# Mutating a minibinder against a Mortierellaceae Rap-GAP domain

The residue that catches the eye at this site is an arginine, a long, charged side chain leading into a strand of isoleucines and alanines. It belongs to the target, a Rap-GAP domain-containing protein from Mortierellaceae. All structures and binding changes here come from computation, not experiment.

Target sequence: MRACQHPDLVKELVHIEERQIVRSHKIGVIHLFSDQTTEQQALANETVSPAFSEFLHWLGDPVRLQGWQGYRGGLDVKGDTTGKESFVASWRSNQIMFHCASLIPFNPRDRQQIERRRFIGNDIVVIVFQEGDGEVDLSTIRSKQTHIVCIVRPQPEHTAYRIAIAAKEGISNFAPFDFPSLFERTRESRDLLLWKLINGERAAYRAEAFANQILRTREALLQEVIERCGGYSELKRYNA

Starting binder, 65 residues: MRRRSSSENRYHILVLGRELATPISNLEFRFLDDDDDDDTFSVLLRNSDTGEVIIITVDDSDRRR

The predicted pose of the binder on its target:
């Protein structure tokens, strides 16, 4: 950035920072039935179990997408092409639109469910609701955008969830640090979870930006070595 | 041949707001309940390529509500 001698520079920088505060969030939600362990299985589900429905109603509020006037997270609010309903939440001026894969239309002609993957695969935070005892296979979540995976297991016949968060390497722990593993179905516990996930998304953005700076520095250093060791190189290609 | 790179999708687990293990590639995750008991539970972390397993017991009894 070039230095600016304009008298209002500080004011302009404050405006830029204020505009960078993210207050609208999209979060993926996928459902693993008792015998499922993979993202592909979750994306192929055509129904919502009673336990998953109960979880969604604790997590957020159901809304009719057609005519929805809040943050839509890329969902269709006019013609139902991404489903008729989804769930939303708000916490301290943050708006969240959940991308509930099971509520995005299933395409029986598409084994990959590309339309569902288009939403889930662009979410930095994905919630995995696991009804069963299987081992959730995080390696099947292949999108490079996914950085935070929130694994939720309902406790049998209880009003509580066991929750763990998996974060990609490079993402440091983030507030709130006093974060339980057992969540009773209260508004307060829901808000605590949302706070944690929103901060996880922000931590992922910071980690990605830092990683990009390191790559640019390494490219510059490599270019300098090549020039000192034998002359110009056309090796400098953009890898991103 | 493009292997599903273990270095691209390494995860570490956060429970109680603390990291439970170093990042694990090809991670399979399972809650090992539990828990008749108060606030203790265990988690199983598996690297599906090597078969290595780590089991961590978590004591949630001191958390404030």

That arginine is Arg162. The binder's first strand makes backbone hydrogen bonds to target Ile165 and Ala167, and its second to Val136 and Leu138. Each mutant is built on the reference, meaning the best design so far, and compared with it.

## D38P

Binder Asp38 sits in an aspartate-rich loop and has no steady target contact. The prediction for D38P is a large improvement in affinity, so it becomes the reference.

Pro38 only grazes target Arg162, but binder Asp33 gains a salt bridge to that arginine, and binder Asn9 a hydrogen bond to target Lys168. Proline may stiffen the loop and help position Asp33.

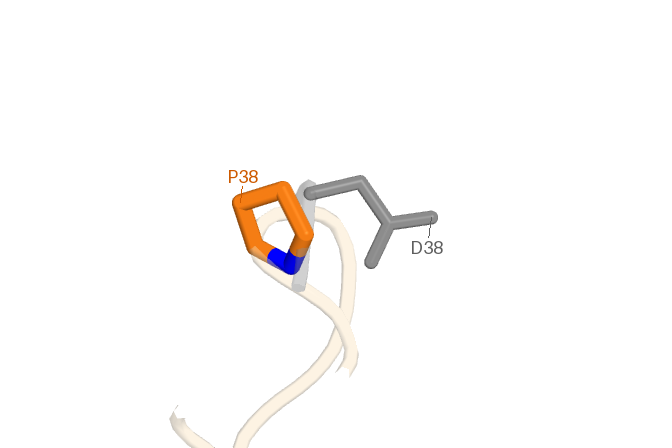
D38P, with the old side chain gray and the new one orange; target residues, blue in these close-ups, are too distant to appear. These views use one predicted model apiece and draw its polar contacts as dashes; a bond that most other predictions lack is treated as absent in the text.

## L27Y

Binder Leu27, on the second strand, shares a backbone hydrogen bond with target Leu138. This mutant's predicted affinity sinks far below the reference, and it is dropped.

The complex cannot be modelled reliably, so there are no new contacts to read. A bulky aromatic with a polar tip may fit poorly beside Leu138.

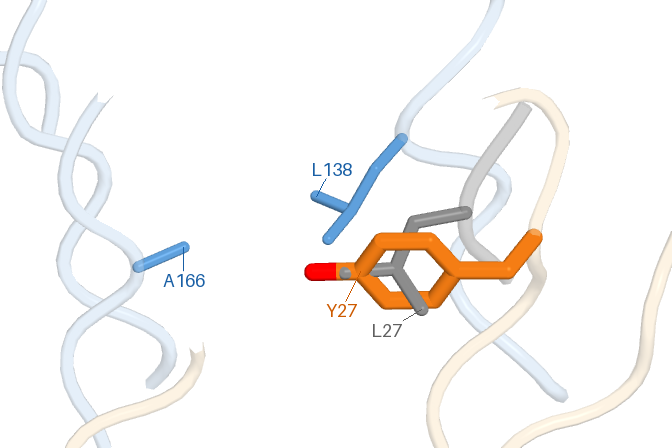
L27Y beside target Leu138 and Ala166.

## N9Q+Y11M+F41A+L44M

Binder Asn9 hydrogen-bonds to target Lys168, and Tyr11, on the first strand, lies against Leu138, Val149 and Ala166 through Lys168. On the third strand, Phe41 touches target Arg162 and Ser181, and Leu44 touches Glu135.

With these mutations in place, the target is predicted to be engaged far worse, and the reference stays. No trustworthy binding mode emerges. Losing two interface rings is a plausible cause, though no mutation is isolated.

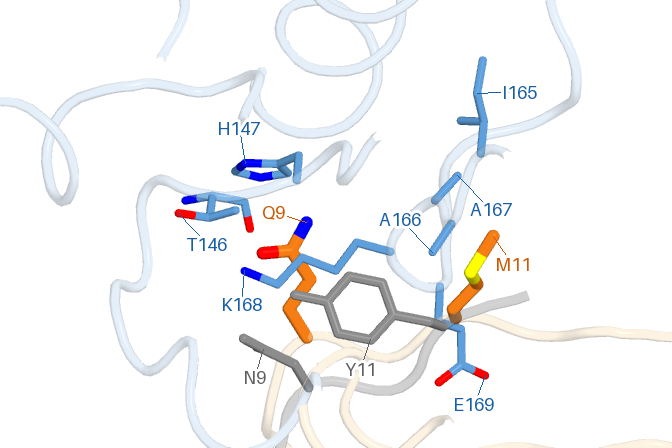
Y11M and N9Q laid onto the earlier design's pose, near target His147 and Ile165 through Glu169.

## D33S

Binder Asp33, on the second strand, forms salt bridges with target Arg153 and Arg162. D33S is flagged for a predicted affinity loss and is not kept.

Ser33 has no lasting contact, and a new backbone hydrogen bond from binder Gly17 to target Phe179 does not compensate. The arginine pair apparently prefers a negative partner.

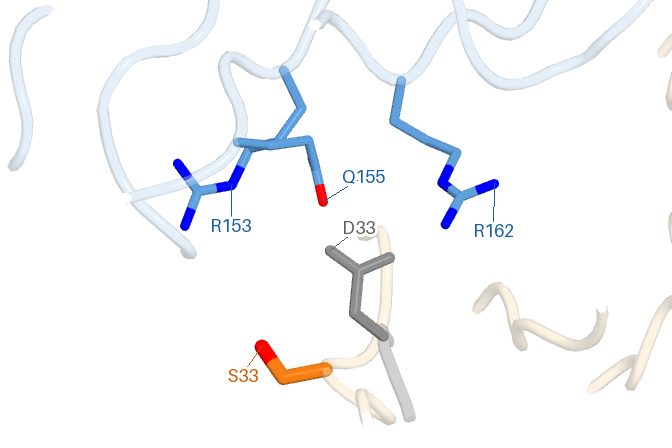
D33S with target Arg153, Gln155 and Arg162.

## F29L

Binder Phe29, also on the second strand, bonds through its backbone to target Val136 and rests on Ile151 and Ala164. Computed affinity declines, leaving the reference unchanged.

Leu29 keeps Val136 and Ile151 but misses Ala164, suggesting that the ring fills this hydrophobic patch better. Target Arg162 also switches its salt bridge from binder Asp33 to Asp60.

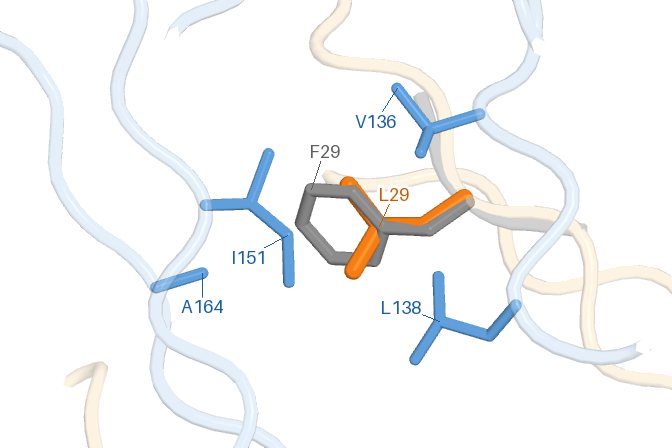
F29L among target Val136, Leu138, Ile151 and Ala164.

## Y11W+T40K

Binder Tyr11 covers the patch around target Leu138, Val149 and Ala166, while Thr40, on the third strand, has no steady contact. Predicted affinity rises above the reference, and both mutations carry forward.

Trp11 retains tyrosine's partners and adds target His147, whereas Lys40 merely brushes Arg162. The broader ring is the likelier contributor, but neither mutation is tested alone.

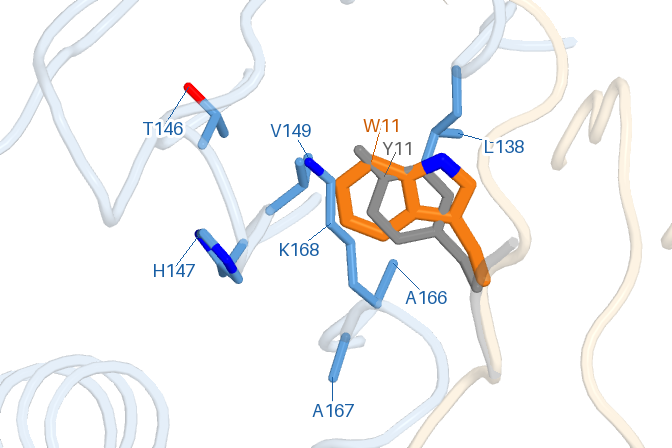
Y11W with target Leu138, His147, Val149 and Ala166 through Lys168.

## V15L+N26S+L27M+D33N

Binder loop residue Val15 lightly touches target Ala164 and Ser181, and Asn26 skims Ser139. Leu27 bonds to Leu138's backbone, and Asp33 pairs with Arg162. The mutant is expected to engage the target worse than the reference and is set aside.

Leu15 and Met27 actually pack more closely against their neighbors, and Ser26 changes little. Asn33, however, has no salt bridge and only grazes target Arg153. As with D33S, the missing charge may be the cost.

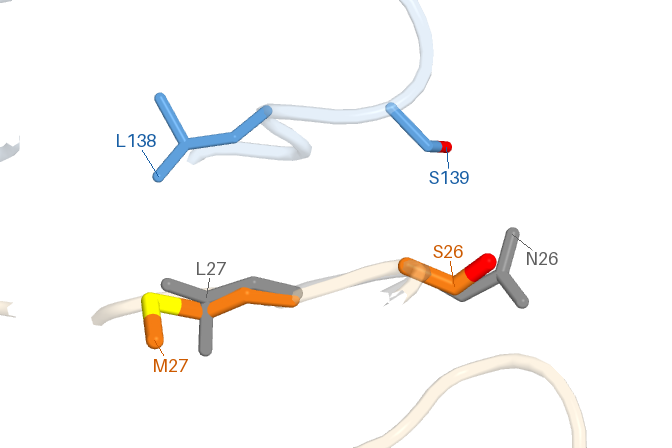
L27M and N26S beside target Leu138 and Ser139.

## S7P+L14I+E19V+D60E

Binder loop residues Ser7 and Glu19 have no steady contacts. Leu14, on the first strand, bonds to target Ile165's backbone and touches Ile165, Asn173 and Phe174. Asp60, in the helix, barely reaches Pro180 through Leu182. The prediction flags an affinity gain, making this the new reference.

Glu60 forms a salt bridge with target Arg162 and hydrogen bonds with Ser181, plausibly thanks to its extra methylene. Val19 settles on Asn173, Ile14 keeps the backbone bond and Phe174, and Pro7 grazes Glu169. The credit cannot be divided among them.

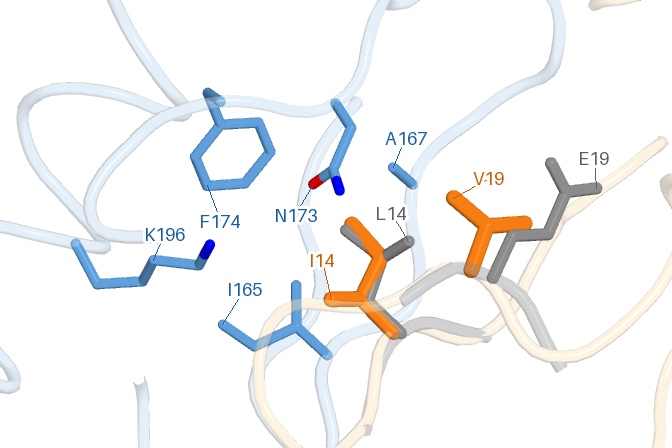
L14I and E19V near target Ile165, Ala167, Asn173, Phe174 and Lys196.

## E28V

Binder Glu28, on the second strand, touches target Asp137 and sits close to the like charges of Asp137 and Glu135. Predicted affinity shows no real departure from the reference, which stays.

Val28 lies against both acids. Removing the repulsion looks helpful on paper, but perhaps water already screens it.

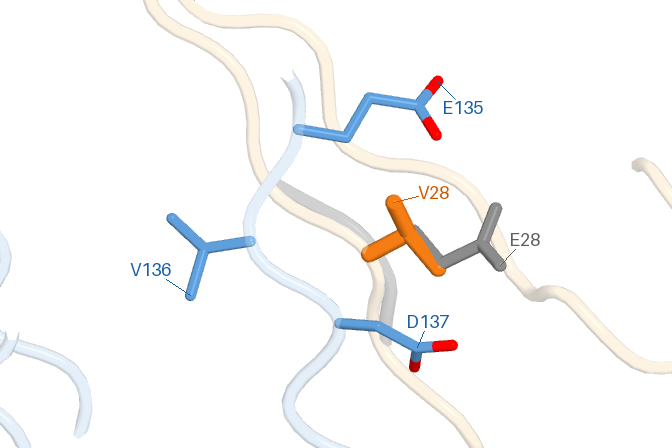
E28V beside target Glu135, Val136 and Asp137.

## S48K+T57D

Binder Ser48, in a loop, skims target Ser139, and Thr57, on the fourth strand, has no steady contact. Affinity is predicted to stay about level, so neither mutation is kept.

Lys48 makes a salt bridge with target Asp137, while Asp57 finds no partner. Exposed ion pairs often give little net benefit, which may apply here.

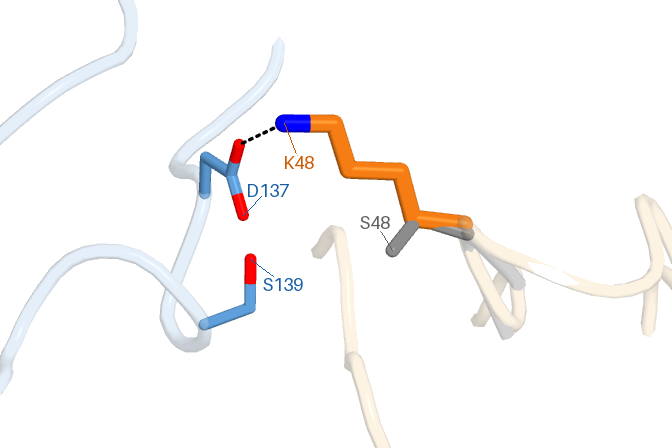
S48K with target Asp137 and Ser139.

## E28V+D62E

Binder Glu28 again faces target Glu135 and Asp137, and Asp62, in the helix, has no lasting contact. With both replaced, the target is engaged about as well in the prediction, and the reference holds.

Val28 packs as it does in the single mutant, and Glu62 still finds no partner, consistent with two largely neutral swaps.

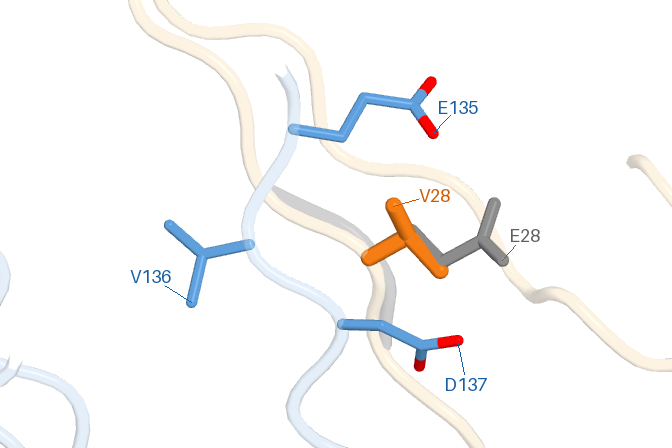
E28V alongside target Glu135 through Asp137.

## R3F+E28D+S48T+R63I

Binder Arg3, in the N-terminal loop, lies near the like charge of target Arg142. Glu28 touches Asp137, and Ser48 skims Ser139. In the helix, Arg63 lies along Asp178 through Pro180 and forms a salt bridge with Asp178. The flag is a large predicted affinity loss, and the mutant is discarded.

Its placement on the target is uncertain. Since positions 28 and 48 tolerate other swaps, R63I is a reasonable suspect, because isoleucine cannot pair with Asp178.

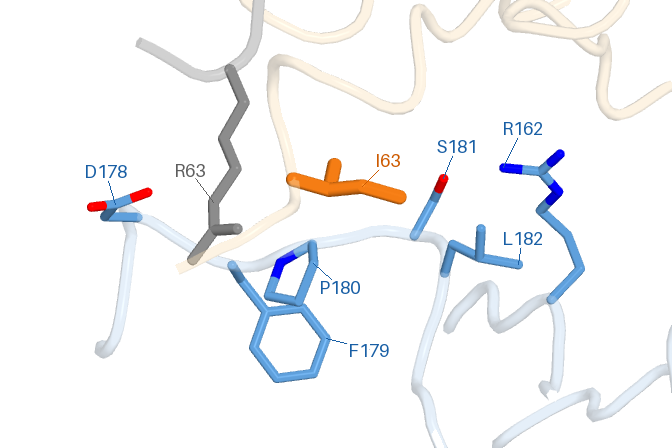
R63I laid onto the earlier design's pose, near target Arg162 and Asp178 through Leu182.

## H12Q+V15F+L27D+E60P

Binder His12, on the first strand, packs against target Ala167 and hydrogen-bonds to the backbones of Ala167 and Ile171. Val15 touches Ala164, Leu27 rests on Leu138, and Glu60 holds Arg162 and Ser181. Computed affinity declines steeply, and nothing carries forward.

No dependable complex is obtained. Aspartate puts a charge against hydrophobic Leu138, while proline removes Glu60's carboxylate and may disrupt the helix. Either could be enough.

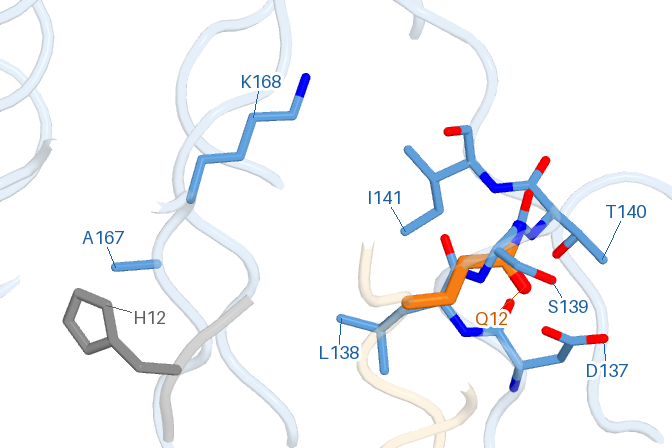
H12Q laid onto the earlier design's pose, with target Asp137 through Ile141, Ala167 and Lys168.

## W11L+P23N+F29M+S48L

Binder Trp11 spans the patch around target His147 and Val149, and loop residue Pro23 touches Glu169. Phe29 covers Ile151 and Ala164, and Ser48 skims Ser139. Predicted affinity falls far below the reference, which is retained.

The binding mode is again unresolved. Replacing two rings probably leaves both hydrophobic patches underfilled, in line with F29L.

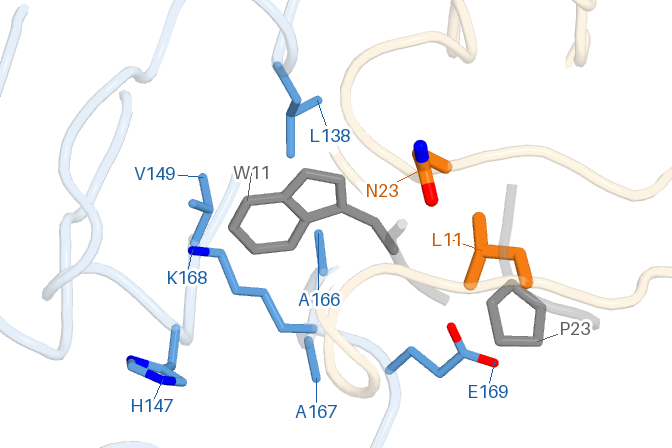
W11L and P23N laid onto the earlier design's pose, near target Leu138, His147, Val149 and Ala166 through Glu169.

## E8S+W11F+H12R+I14L

Binder loop residue Glu8 grazes target Lys144 and Lys168. On the first strand, Trp11 reaches His147, His12 rests on Ala167, and Ile14 touches Phe174. With these mutations, modelled engagement is far worse, so the reference stands.

Phe11 loses His147, Arg12 keeps its hydrogen bonds but stops packing on Ala167, and Leu14 trades Phe174 for Ile165. Ser8 remains peripheral, and binder Val15 and Val19 lose their packing. The strand pairing survives, so poorer side-chain fit is the likely problem.

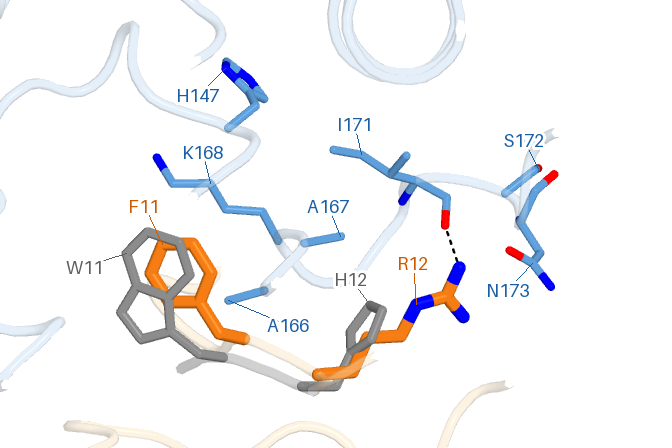
W11F and H12R with target His147, Ala166 through Lys168 and Ile171 through Asn173.

## L27F

Binder Leu27 both packs against target Leu138 and bonds to its backbone. L27F is flagged for a predicted loss of affinity and is not adopted.

Phe27 preserves both interactions, so the contacts do not explain the decline. Together with L27Y, it suggests that rings suit this position less well than leucine.

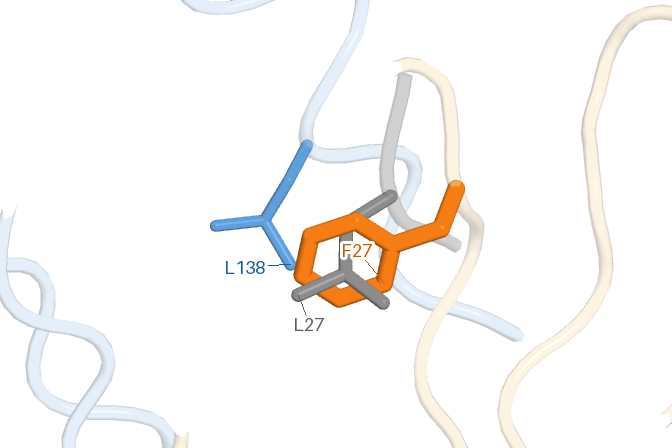
L27F beside target Leu138.

## H12M+L16F+N26M+F41W

Binder His12 contacts target Ala167 and Ile171, and loop residue Leu16 lies on Pro180 and Ser181. Asn26 skims Ser139, and Phe41 touches Arg162 and Ser181. The affinity prediction shows a large decline, and the reference stays.

Met12 touches Glu169 and Ile171 but loses the hydrogen bond to Ile171 and the packing on Ala167. Phe16 leaves leucine's partners and only brushes Phe177 and Phe179. Met26 packs against Ser139 and Trp41 adds a hydrogen bond to Ser181, but these gains apparently cannot cover the losses.

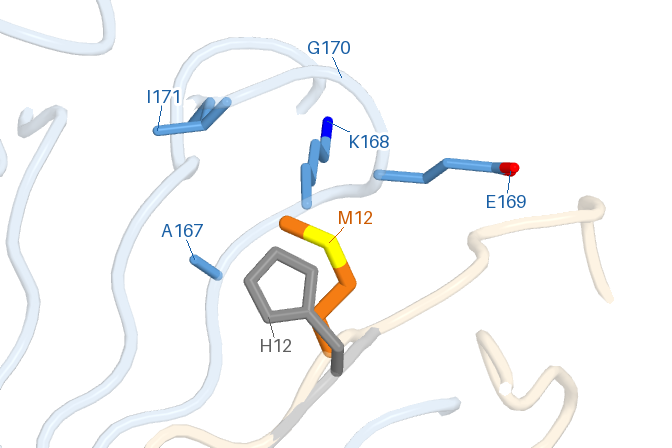
H12M near target Ala167 through Ile171.

## R30S+F31H+D33N+S48E

On the binder's second strand, Arg30 lies along target Asp133 through Glu135, with a salt bridge and a hydrogen bond to Asp133. Phe31 sits among Ile151, Arg153 and Arg162 through Ala164, and Asp33 pairs with Arg153. Ser48 skims Ser139. Predicted affinity sinks far below the reference, and the mutant is dropped.

No convincing complex forms in the model. Removing charged partners while making a well-packed ring more polar probably undermines this strand's fit.

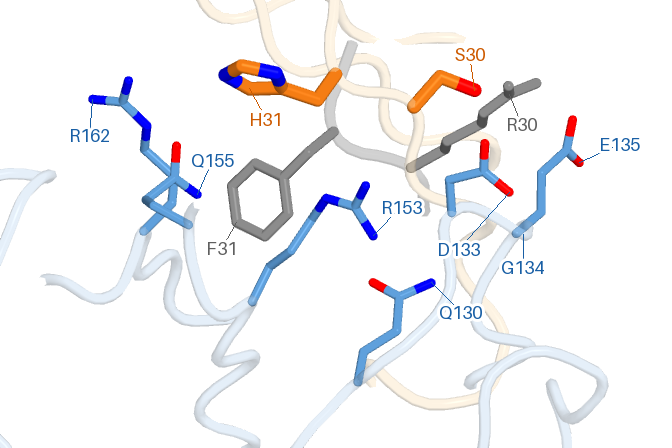
F31H and R30S laid onto the earlier design's pose, near target Gln130, Asp133 through Glu135, Arg153, Gln155 and Arg162.

## The best design and what the target wants

The best design carries S7P+Y11W+L14I+E19V+D38P+T40K+D60E. Its predicted binding is far better than the starting binder's, and its interface is modelled with confidence.

Final sequence: MRRRSSPENRWHIIVLGRVLATPISNLEFRFLDDDDDPDKFSVLLRNSDTGEVIIITVDESDRRR

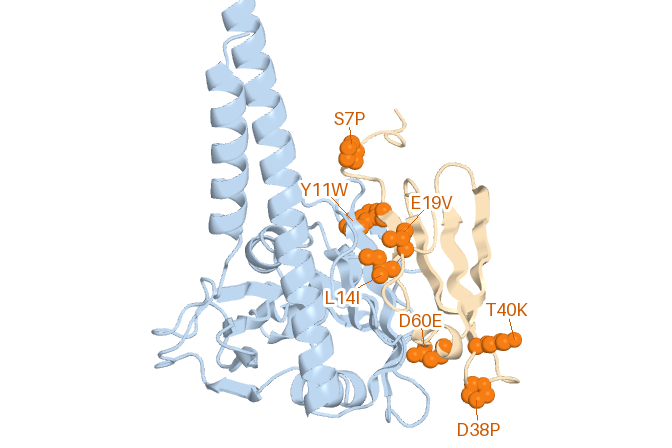
The final complex, with the target pale blue, the binder pale orange and side chains that differ from the start as orange spheres.

The predictions favor two binder strands paired with the target's backbone, one at Ile165 and Ala167 and the other at Val136 and Leu138. On the first, they favor a large aromatic at binder position 11, with tryptophan reaching target His147, and histidine at 12. On the second, they favor leucine at 27 and phenylalanine at 29 over target Ile151 and Ala164. Binder Phe31 and Phe41 also look worth keeping, though the evidence for them, as for positions 11 and 12, comes from combined mutations.

Around that core, the predictions favor complementary charges: binder Asp33 and Glu60 for target Arg153 and Arg162 and, less certainly, binder Arg30 and Arg63 for target Asp133 and Asp178. Proline at binder loop position 38 gives the clearest single predicted gain, despite hardly touching the target.

The changes to avoid, on these predictions, are rings at binder position 27, aliphatic replacements at 11 or 29, and neutralizing Asp33. Tuning charge opposite target Glu135 and Asp137, from binder positions 28 or 48, appears to offer little.